# Designing an antibody Fv against thiazole synthase

Target, thiazole synthase from Alphaproteobacteria (possibly a single domain): MTQDPGKGVMINGEHRRVAEGTSIAQMIADIGLDPAKVAVERNLEIVPRSTFGEVMVEDGDEFEIVHFVGGG

Starting Fv, with heavy (H:) and light (L:) chains each numbered sequentially: VH: EVQLVQSGAEVKKPGSSVKVSCKASGYTSTKFVMNWVRQAPGQGLEWMGEINTYKDETFYAQKFQGRVTITADKSTSTAYMELSSLRSEDTAVYYCARKDGEKPSLGGLHYWGQGTTVTVSS VL: DIQMTQSPSSLSASVGDRVTITCRISENNDSLVAWYQQKPGKAPKLLIYANTFLADGVPSRFSGSGSGTDFTLTISSLQPEDFATYYCQHVLNHPRTFGQGTKLEIK

A model of the two together, with the target as the first chain:
């Protein structure tokens, strides 16, 4: 059986595994959030929303994801 | 609780350099982003630059490019800001500041050092 | 470098007033702004992060709003301890430029 090479990451303090070659946009969608409605901090650095499809998840990444809600 | 303690006040002559330290305590991570912000007497806050120790990346405001060097020692949780070729206009309070490591701050600077006064006089 | 322009530069108000301070960014780039309060002789204190989120321990009379290039900080009912200088900061990209500040004084 081949090993799954996936990436181990932290998302809002919880450990998760994501498939190799996963973009931040794919990761956000996989956890059930709309990429257009979140802000992401990766390793203490804000990721511009326009780059979510280009930035790949790497092993050991630490993400903080905040969902913007409409109306207060 | 995170505390940032900066080195003491300095009096410098024009043309010299100053190196201010900022030591973090009360937390466990060796990875951080440290910002440096200065404030001249009676003036506003001025962002100078930052270091992100995840990838040893530094970024500087254009105004300070070539005169400022920001470094860090992860083993002691200490960051340093060195400003060279000092002029009287560099007289200011220099702050270090960082994000909250436990909660999303999305670039907000939750913790600030006490400030280091640097006076440049002939 | 990104420029942040606050208005007004200074403001006189009375306890109980509703106060609004605005901050305009020179370029639209996903629009993440932080707001700070600073009292004389003290380091700044974070009030609002990511445009609208209240930092821990900040009273609910403070709120943030805005998108695109225009952002506001609002104090719904001014208290004596709110007389201070307020700064916005661009936080999405580098440089992390501060606005020039708004000094809020008692009338």

All structures and changes in binding described here are predicted, not measured.

## H:G101V/H:K103R/H:P104K

H:P104 packs on the target's E64 and V66 (target residues carry no prefix), while H:G101 and H:K103 make no steady contact. Are these CDR-H3 mutations tolerated without loss of affinity?

Result: Yes, predicted affinity is about unchanged, so the starting design remains the current lead. H:K104 keeps the packing and adds hydrogen bonds with E64 and the I65 backbone, to no evident benefit.

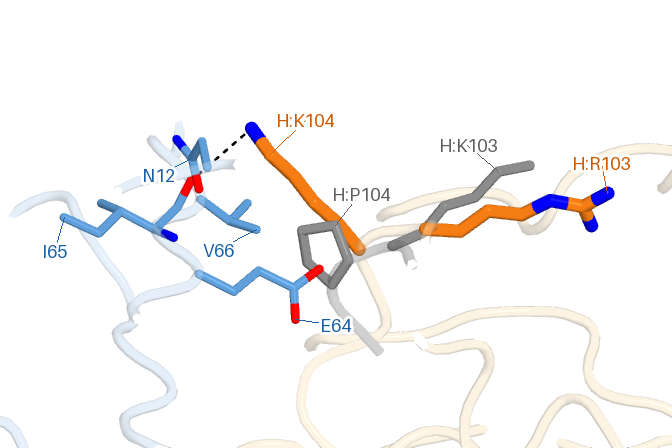
H:P104K and H:K103R near N12, E64, I65 and V66, with old side chains gray, new ones orange and target residues blue. These views use one predicted model apiece and draw its polar contacts as dashes; some don't hold up in repeat predictions, and the text doesn't count them.

## H:K55I/L:L92I

H:K55 lies near the like-charged R42, and L:L92 rests on I46. Is binding preserved, improved or reduced?

Result: Predicted binding improves, and both mutations are kept. H:I55 packs on E45, L:I92 adds P48, and L:R96 gains a salt bridge to E45. Relieved repulsion and extra packing may both contribute.

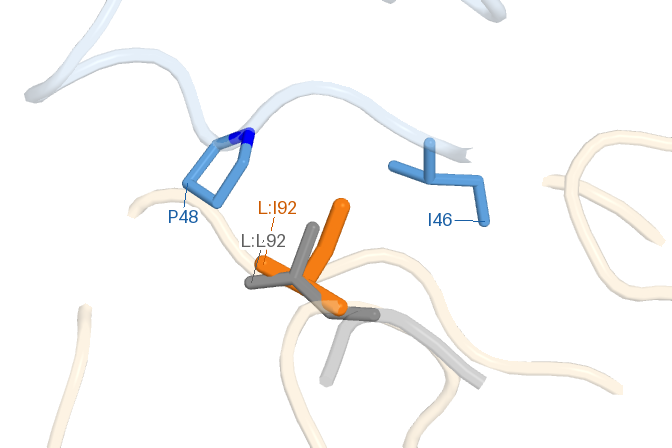
L:L92I beside I46 and P48.

## H:Y54F

H:Y54 packs against N43, L44 and E62, and hydrogen-bonds to E62. Does removing its hydroxyl leave binding unchanged?

Result: No, computed binding goes up, making this the current lead. The ring keeps all its packing partners. The lost hydrogen bond perhaps never repaid the cost of stripping water from the polar groups.

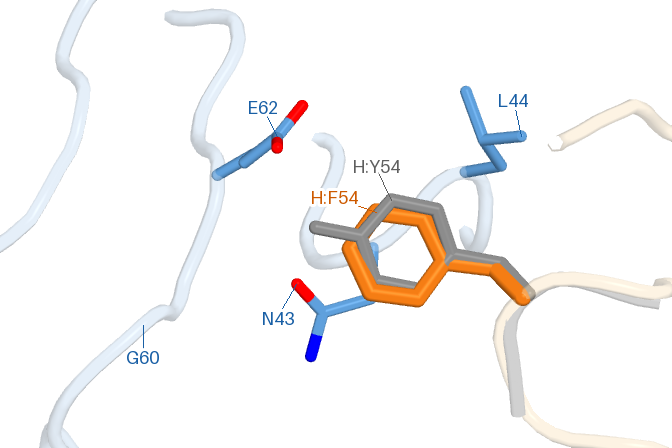
H:Y54F among N43, L44, G60 and E62.

## H:F32Y/L:T52V

H:F32 grazes L44, and L:T52 has no steady partner. Is this pair tolerated?

Result: Yes, predicted affinity even improves, and both are carried forward. H:Y32 still only grazes L44, while L:V52 meets F68. A methyl in place of a hydroxyl plausibly suits that ring, though neither mutation is tested alone.

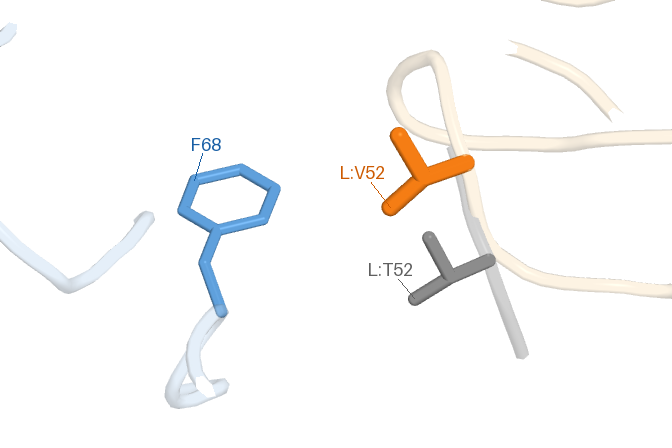
L:T52V beside F68.

## H:P104K/H:L109G/L:A55E

H:P104 lies on E64 and V66; H:L109 and L:A55 have no steady contacts. Is binding preserved, improved or reduced?

Result: Modelled binding is preserved, and the current lead stays. Here H:K104 only brushes N12 and E64, and the other two remain out of contact. The lysine's placement seems to depend on context.

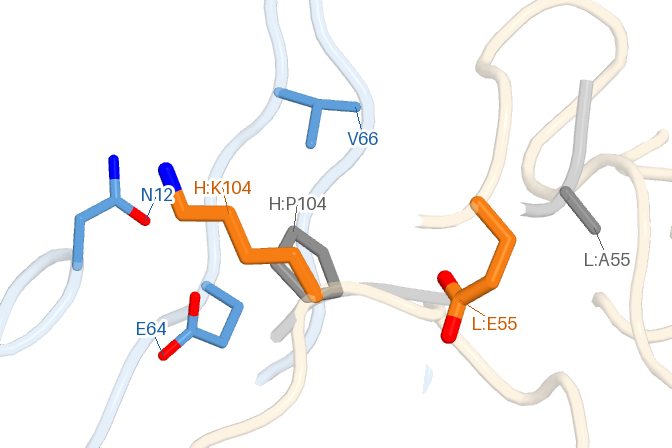
H:P104K and L:A55E, with N12, E64 and V66.

## H:Y32W/L:L32W/L:A50R

H:Y32 skims L44, L:L32 packs on I46, and L:A50 sits against F68. Do larger side chains leave binding unchanged?

Result: No, predicted binding falls sharply, and the variant is dropped. L:W32 adds A39, but L:R50 brings positive charge near R49, and L:V52 loses F68 while L:F53 loses V66. Repulsion and crowding are plausible causes.

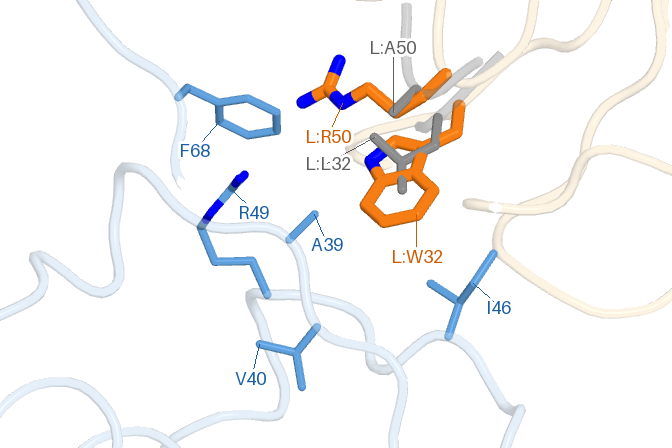
L:L32W and L:A50R near A39, V40, I46, R49 and F68.

## H:K103R/H:P104K/L:I92T

H:K103 has no steady contact, H:P104 touches E64 and V66, and L:I92 touches I46 and P48. Are these mutations tolerated?

Result: Yes, computed affinity even improves, giving a new current lead. H:K104 and L:T92 keep those partners, H:R103 brushes E64, and H:L106 trades A39 for E41 and E64. The loop may settle better on this acidic patch, but the same heavy-chain pair brought no gain alongside H:G101V, so credit is uncertain.

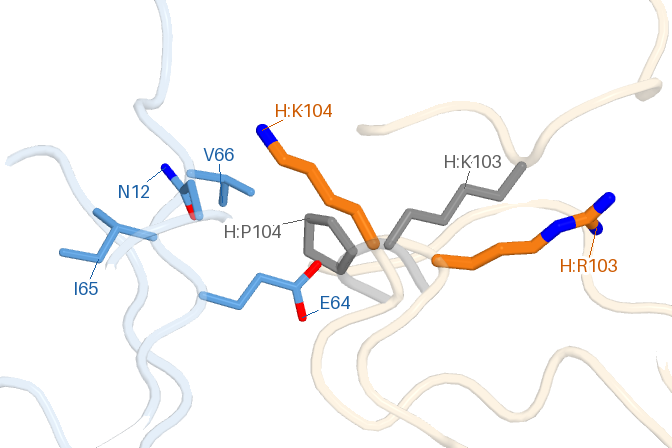
H:P104K and H:K103R near N12, E64, I65 and V66.

## H:G101V/L:F53W

H:G101 grazes L44, and L:F53 packs on V66 and F68. Is binding preserved, improved or reduced?

Result: Predicted binding is reduced, so neither is kept. H:V101 makes no steady contact, and L:W53 exchanges its packing for a hydrogen bond to the H67 backbone. That is probably a poor trade on a nonpolar patch.

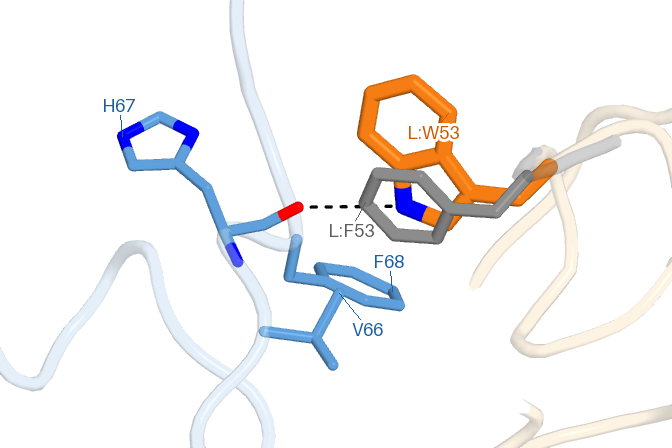
L:F53W beside V66, H67 and F68.

## H:V33D/H:N52H

H:V33 rests on L44, while H:N52 hydrogen-bonds to E45 and the N43 backbone. Does this pair leave binding unchanged?

Result: No, modelled binding drops steeply, and the pair is discarded. H:D33 scarcely reaches L44; H:H52 packs on L44 and E45 and keeps the E45 bond, but loses N43. A carboxylate beside leucine and a missing backbone bond could both be costly.

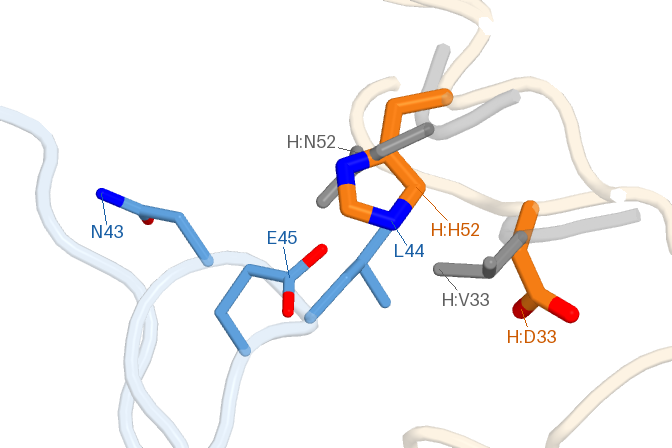
H:N52H and H:V33D near N43, L44 and E45.

## H:K31H/L:A50Y

H:K31 forms a salt bridge with E62, and L:A50 touches F68. Are these mutations tolerated?

Result: No, some affinity is predicted to be lost, and the current lead stands. The salt bridge goes. L:Y50 spreads over A39, I46 and F68, but H:L106 loses I46, suggesting that the ring displaces existing packing.

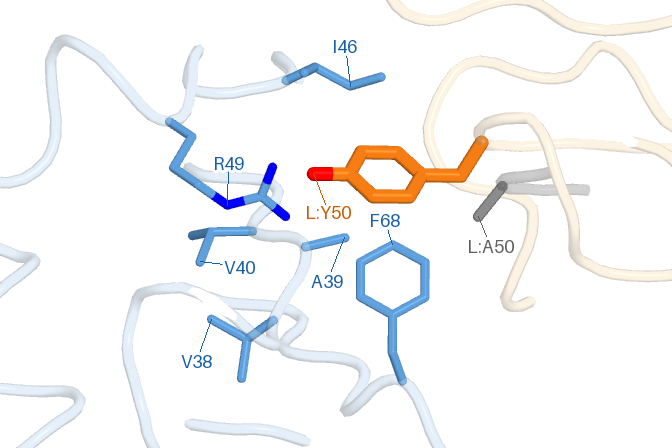
L:A50Y among V38, A39, V40, I46, R49 and F68.

## L:N93E

L:N93 makes only glancing contact with P48. Is binding preserved, improved or reduced?

Result: Computed binding is preserved, and the mutation is not adopted. L:E93 has no steady partner, so this position probably contributes little.

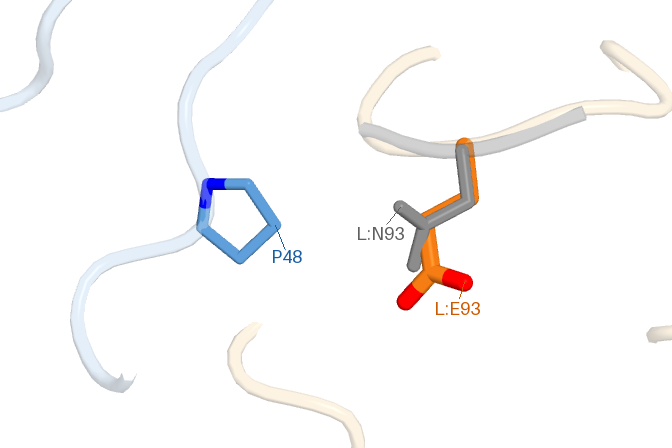
L:N93E near P48.

## H:F59W/L:H94Q

Both H:F59 and L:H94 just reach E45. Does replacing them leave binding unchanged?

Result: Yes, predicted binding is about the same, and the current lead stays. H:W59 packs on E45 and L:Q94 hydrogen-bonds to it, but lost packing on E64, R49 and I46 may cancel these gains.

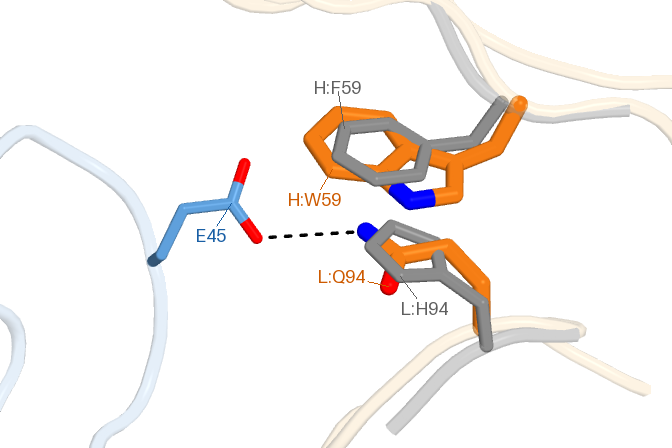
H:F59W and L:H94Q around E45.

## H:F54T/H:F59L/H:L106R

H:F54 covers N43, L44 and E62, H:F59 skims E45, and H:L106 nestles among E41, I46, E64 and V66. Is this variant tolerated?

Result: No, the predicted loss of affinity is large, and it is set aside. H:T54 retains only N43, and H:L59 loses contact. H:R106 pairs with E64 but leaves I46, while H:K99 loses its own E64 salt bridge. The new charge apparently cannot make up for the missing packing.

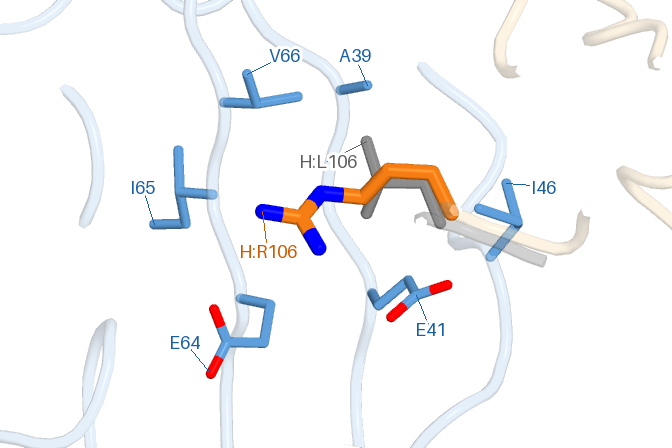
H:L106R among A39, E41, I46, E64, I65 and V66.

## H:E50S/H:F59R/L:V52A

H:E50 sits near the like-charged E45, H:F59 grazes E45, and L:V52 touches F68. Is binding preserved, improved or reduced?

Result: Modelled binding is preserved, and nothing is carried forward. None of the new residues makes steady contact. Relief of repulsion may offset the loss of F68 packing and of the L:D30 salt bridge to R49.

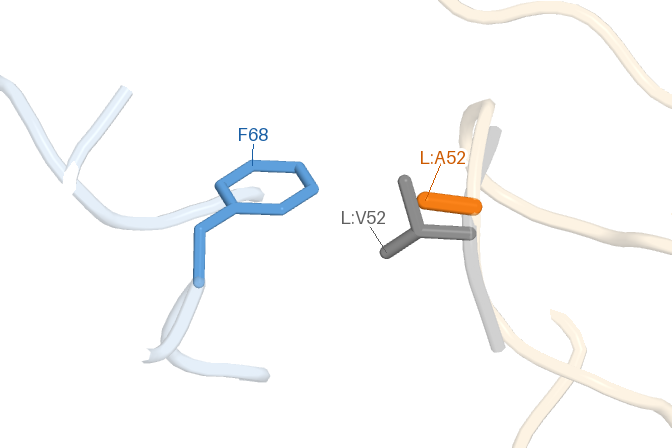
L:V52A beside F68.

## H:Y32L/L:V52I

H:Y32 brushes L44, and L:V52 rests on F68. Do these mutations leave binding unchanged?

Result: No, predicted binding goes down, so both are dropped. Each keeps its contact, leaving no clear local explanation, although elsewhere H:L106 loses E41 and E64, and L:L32 loses A39.

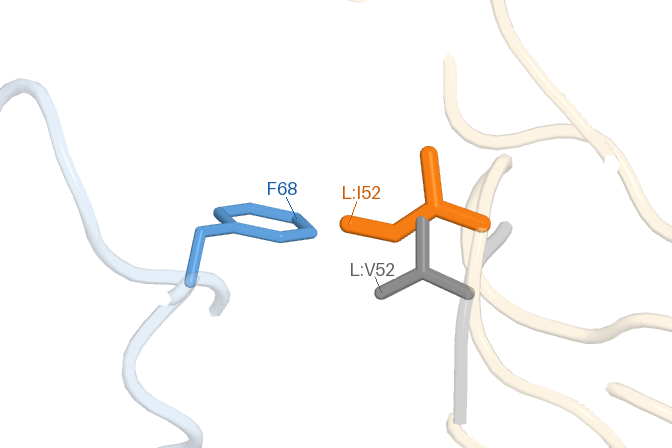
L:V52I beside F68.

## H:G101A/L:A50G/L:T92Q

H:G101 skims L44, L:A50 meets F68, and L:T92 packs on I46 and P48. Are these mutations tolerated?

Result: Yes, computed affinity is about unchanged, and the current lead remains. H:A101 packs on L44, perhaps balancing the looser contacts of L:G50 and L:Q92.

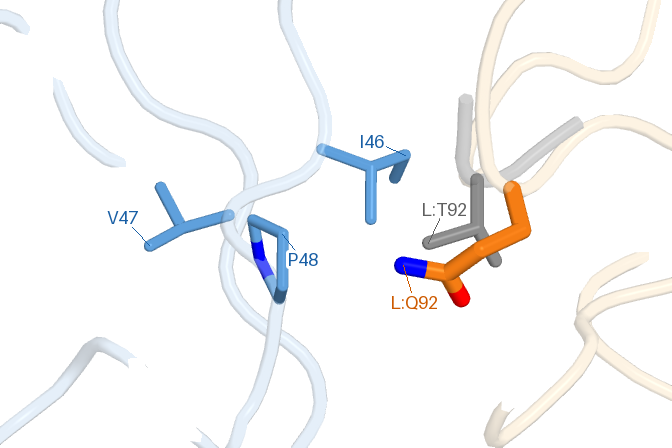
L:T92Q near I46, V47 and P48.

## H:I55K/H:K104P/L:T92L

H:I55 lies on E45, H:K104 on E64 and V66, and L:T92 on I46 and P48. With their starting residues restored, is binding preserved, improved or reduced?

Result: Predicted binding is reduced, and the reversions are not kept. H:P104 and L:L92 hold the same partners, and H:K55 forms a salt bridge with E45. However, the H:N52 bond to E45 and the H:K99 bridge to E64 disappear, which may outweigh it.

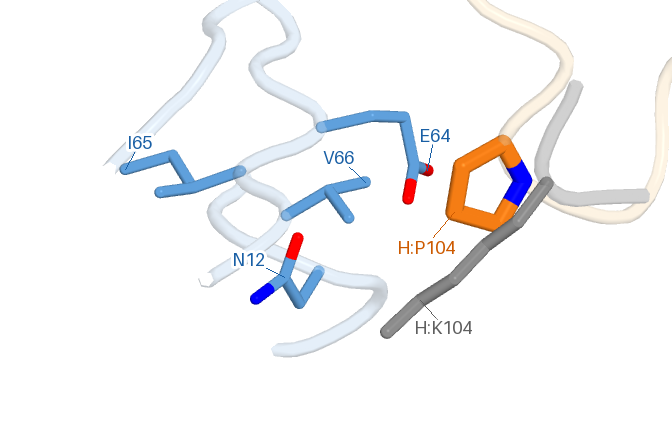
H:K104P near N12, E64, I65 and V66.

## H:N52F/H:L106W/L:L32M

H:N52 bonds to N43 and E45, H:L106 packs on E41, I46, E64 and V66, and L:L32 on A39 and I46. Does this variant leave binding unchanged?

Result: No, modelled binding falls steeply, and the current lead stands. H:W106 extends to A39, V40 and I65, and L:M32 to F68, but H:F52 cannot make the asparagine's hydrogen bonds. Their loss, or crowding by tryptophan, may outweigh the wider contact.

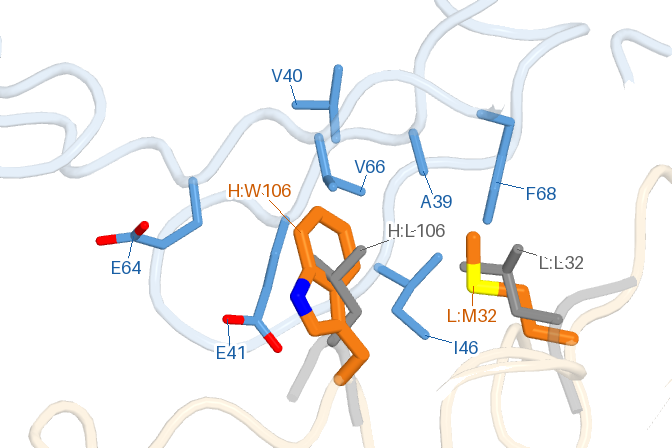
H:L106W and L:L32M among A39, V40, E41, I46, E64, V66 and F68.

## What the target wants from a binder

The best design carries H:F32Y/H:Y54F/H:K55I/H:K103R/H:P104K/L:T52V/L:L92T: VH: EVQLVQSGAEVKKPGSSVKVSCKASGYTSTKYVMNWVRQAPGQGLEWMGEINTFIDETFYAQKFQGRVTITADKSTSTAYMELSSLRSEDTAVYYCARKDGERKSLGGLHYWGQGTTVTVSS VL: DIQMTQSPSSLSASVGDRVTITCRISENNDSLVAWYQQKPGKAPKLLIYANVFLADGVPSRFSGSGSGTDFTLTISSLQPEDFATYYCQHVTNHPRTFGQGTKLEIK

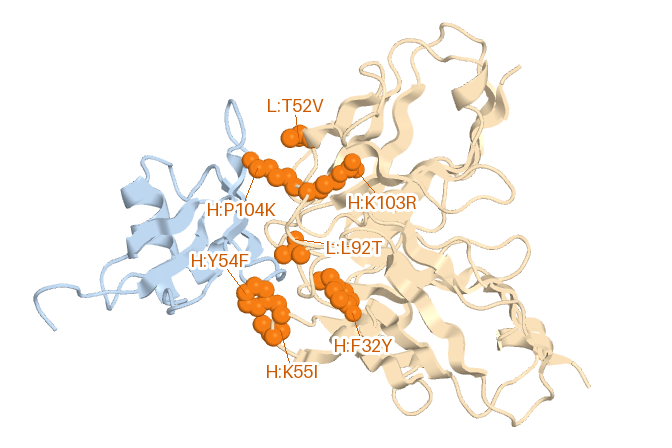
The final complex, target pale blue and binder pale orange, with side chains that differ from the start as orange spheres.

This design is predicted to bind far better than the start, with moderate confidence in the modelled interface. Most mutations are tested in groups, so individual preferences are largely inferred.

The predictions favor nonpolar packing of modest size: H:V33 and H:F54 on L44, H:L106 between I46 and V66, L:L32 on A39 and I46, and L:F53 with a small L:A50 on F68. H:I55 packs on E45, and L:T92 suffices for I46 and P48. Phenylalanine over tyrosine at H:54 is the only gain traced to a single mutation.

Around this packing, they favor complementary polar groups. H:K99 pairs with E41 and E64, H:K31 with E62, L:R96 with E45, and L:D30 with R49. H:N52 hydrogen-bonds to N43 and E45, and the H:G107 backbone to E41.

They disfavor variants that put bulky residues at L:50, tryptophan at L:32, L:53 or H:106, or charge at H:33 or H:106, and those that replace H:N52. Added contacts seem to bring little when they displace existing ones.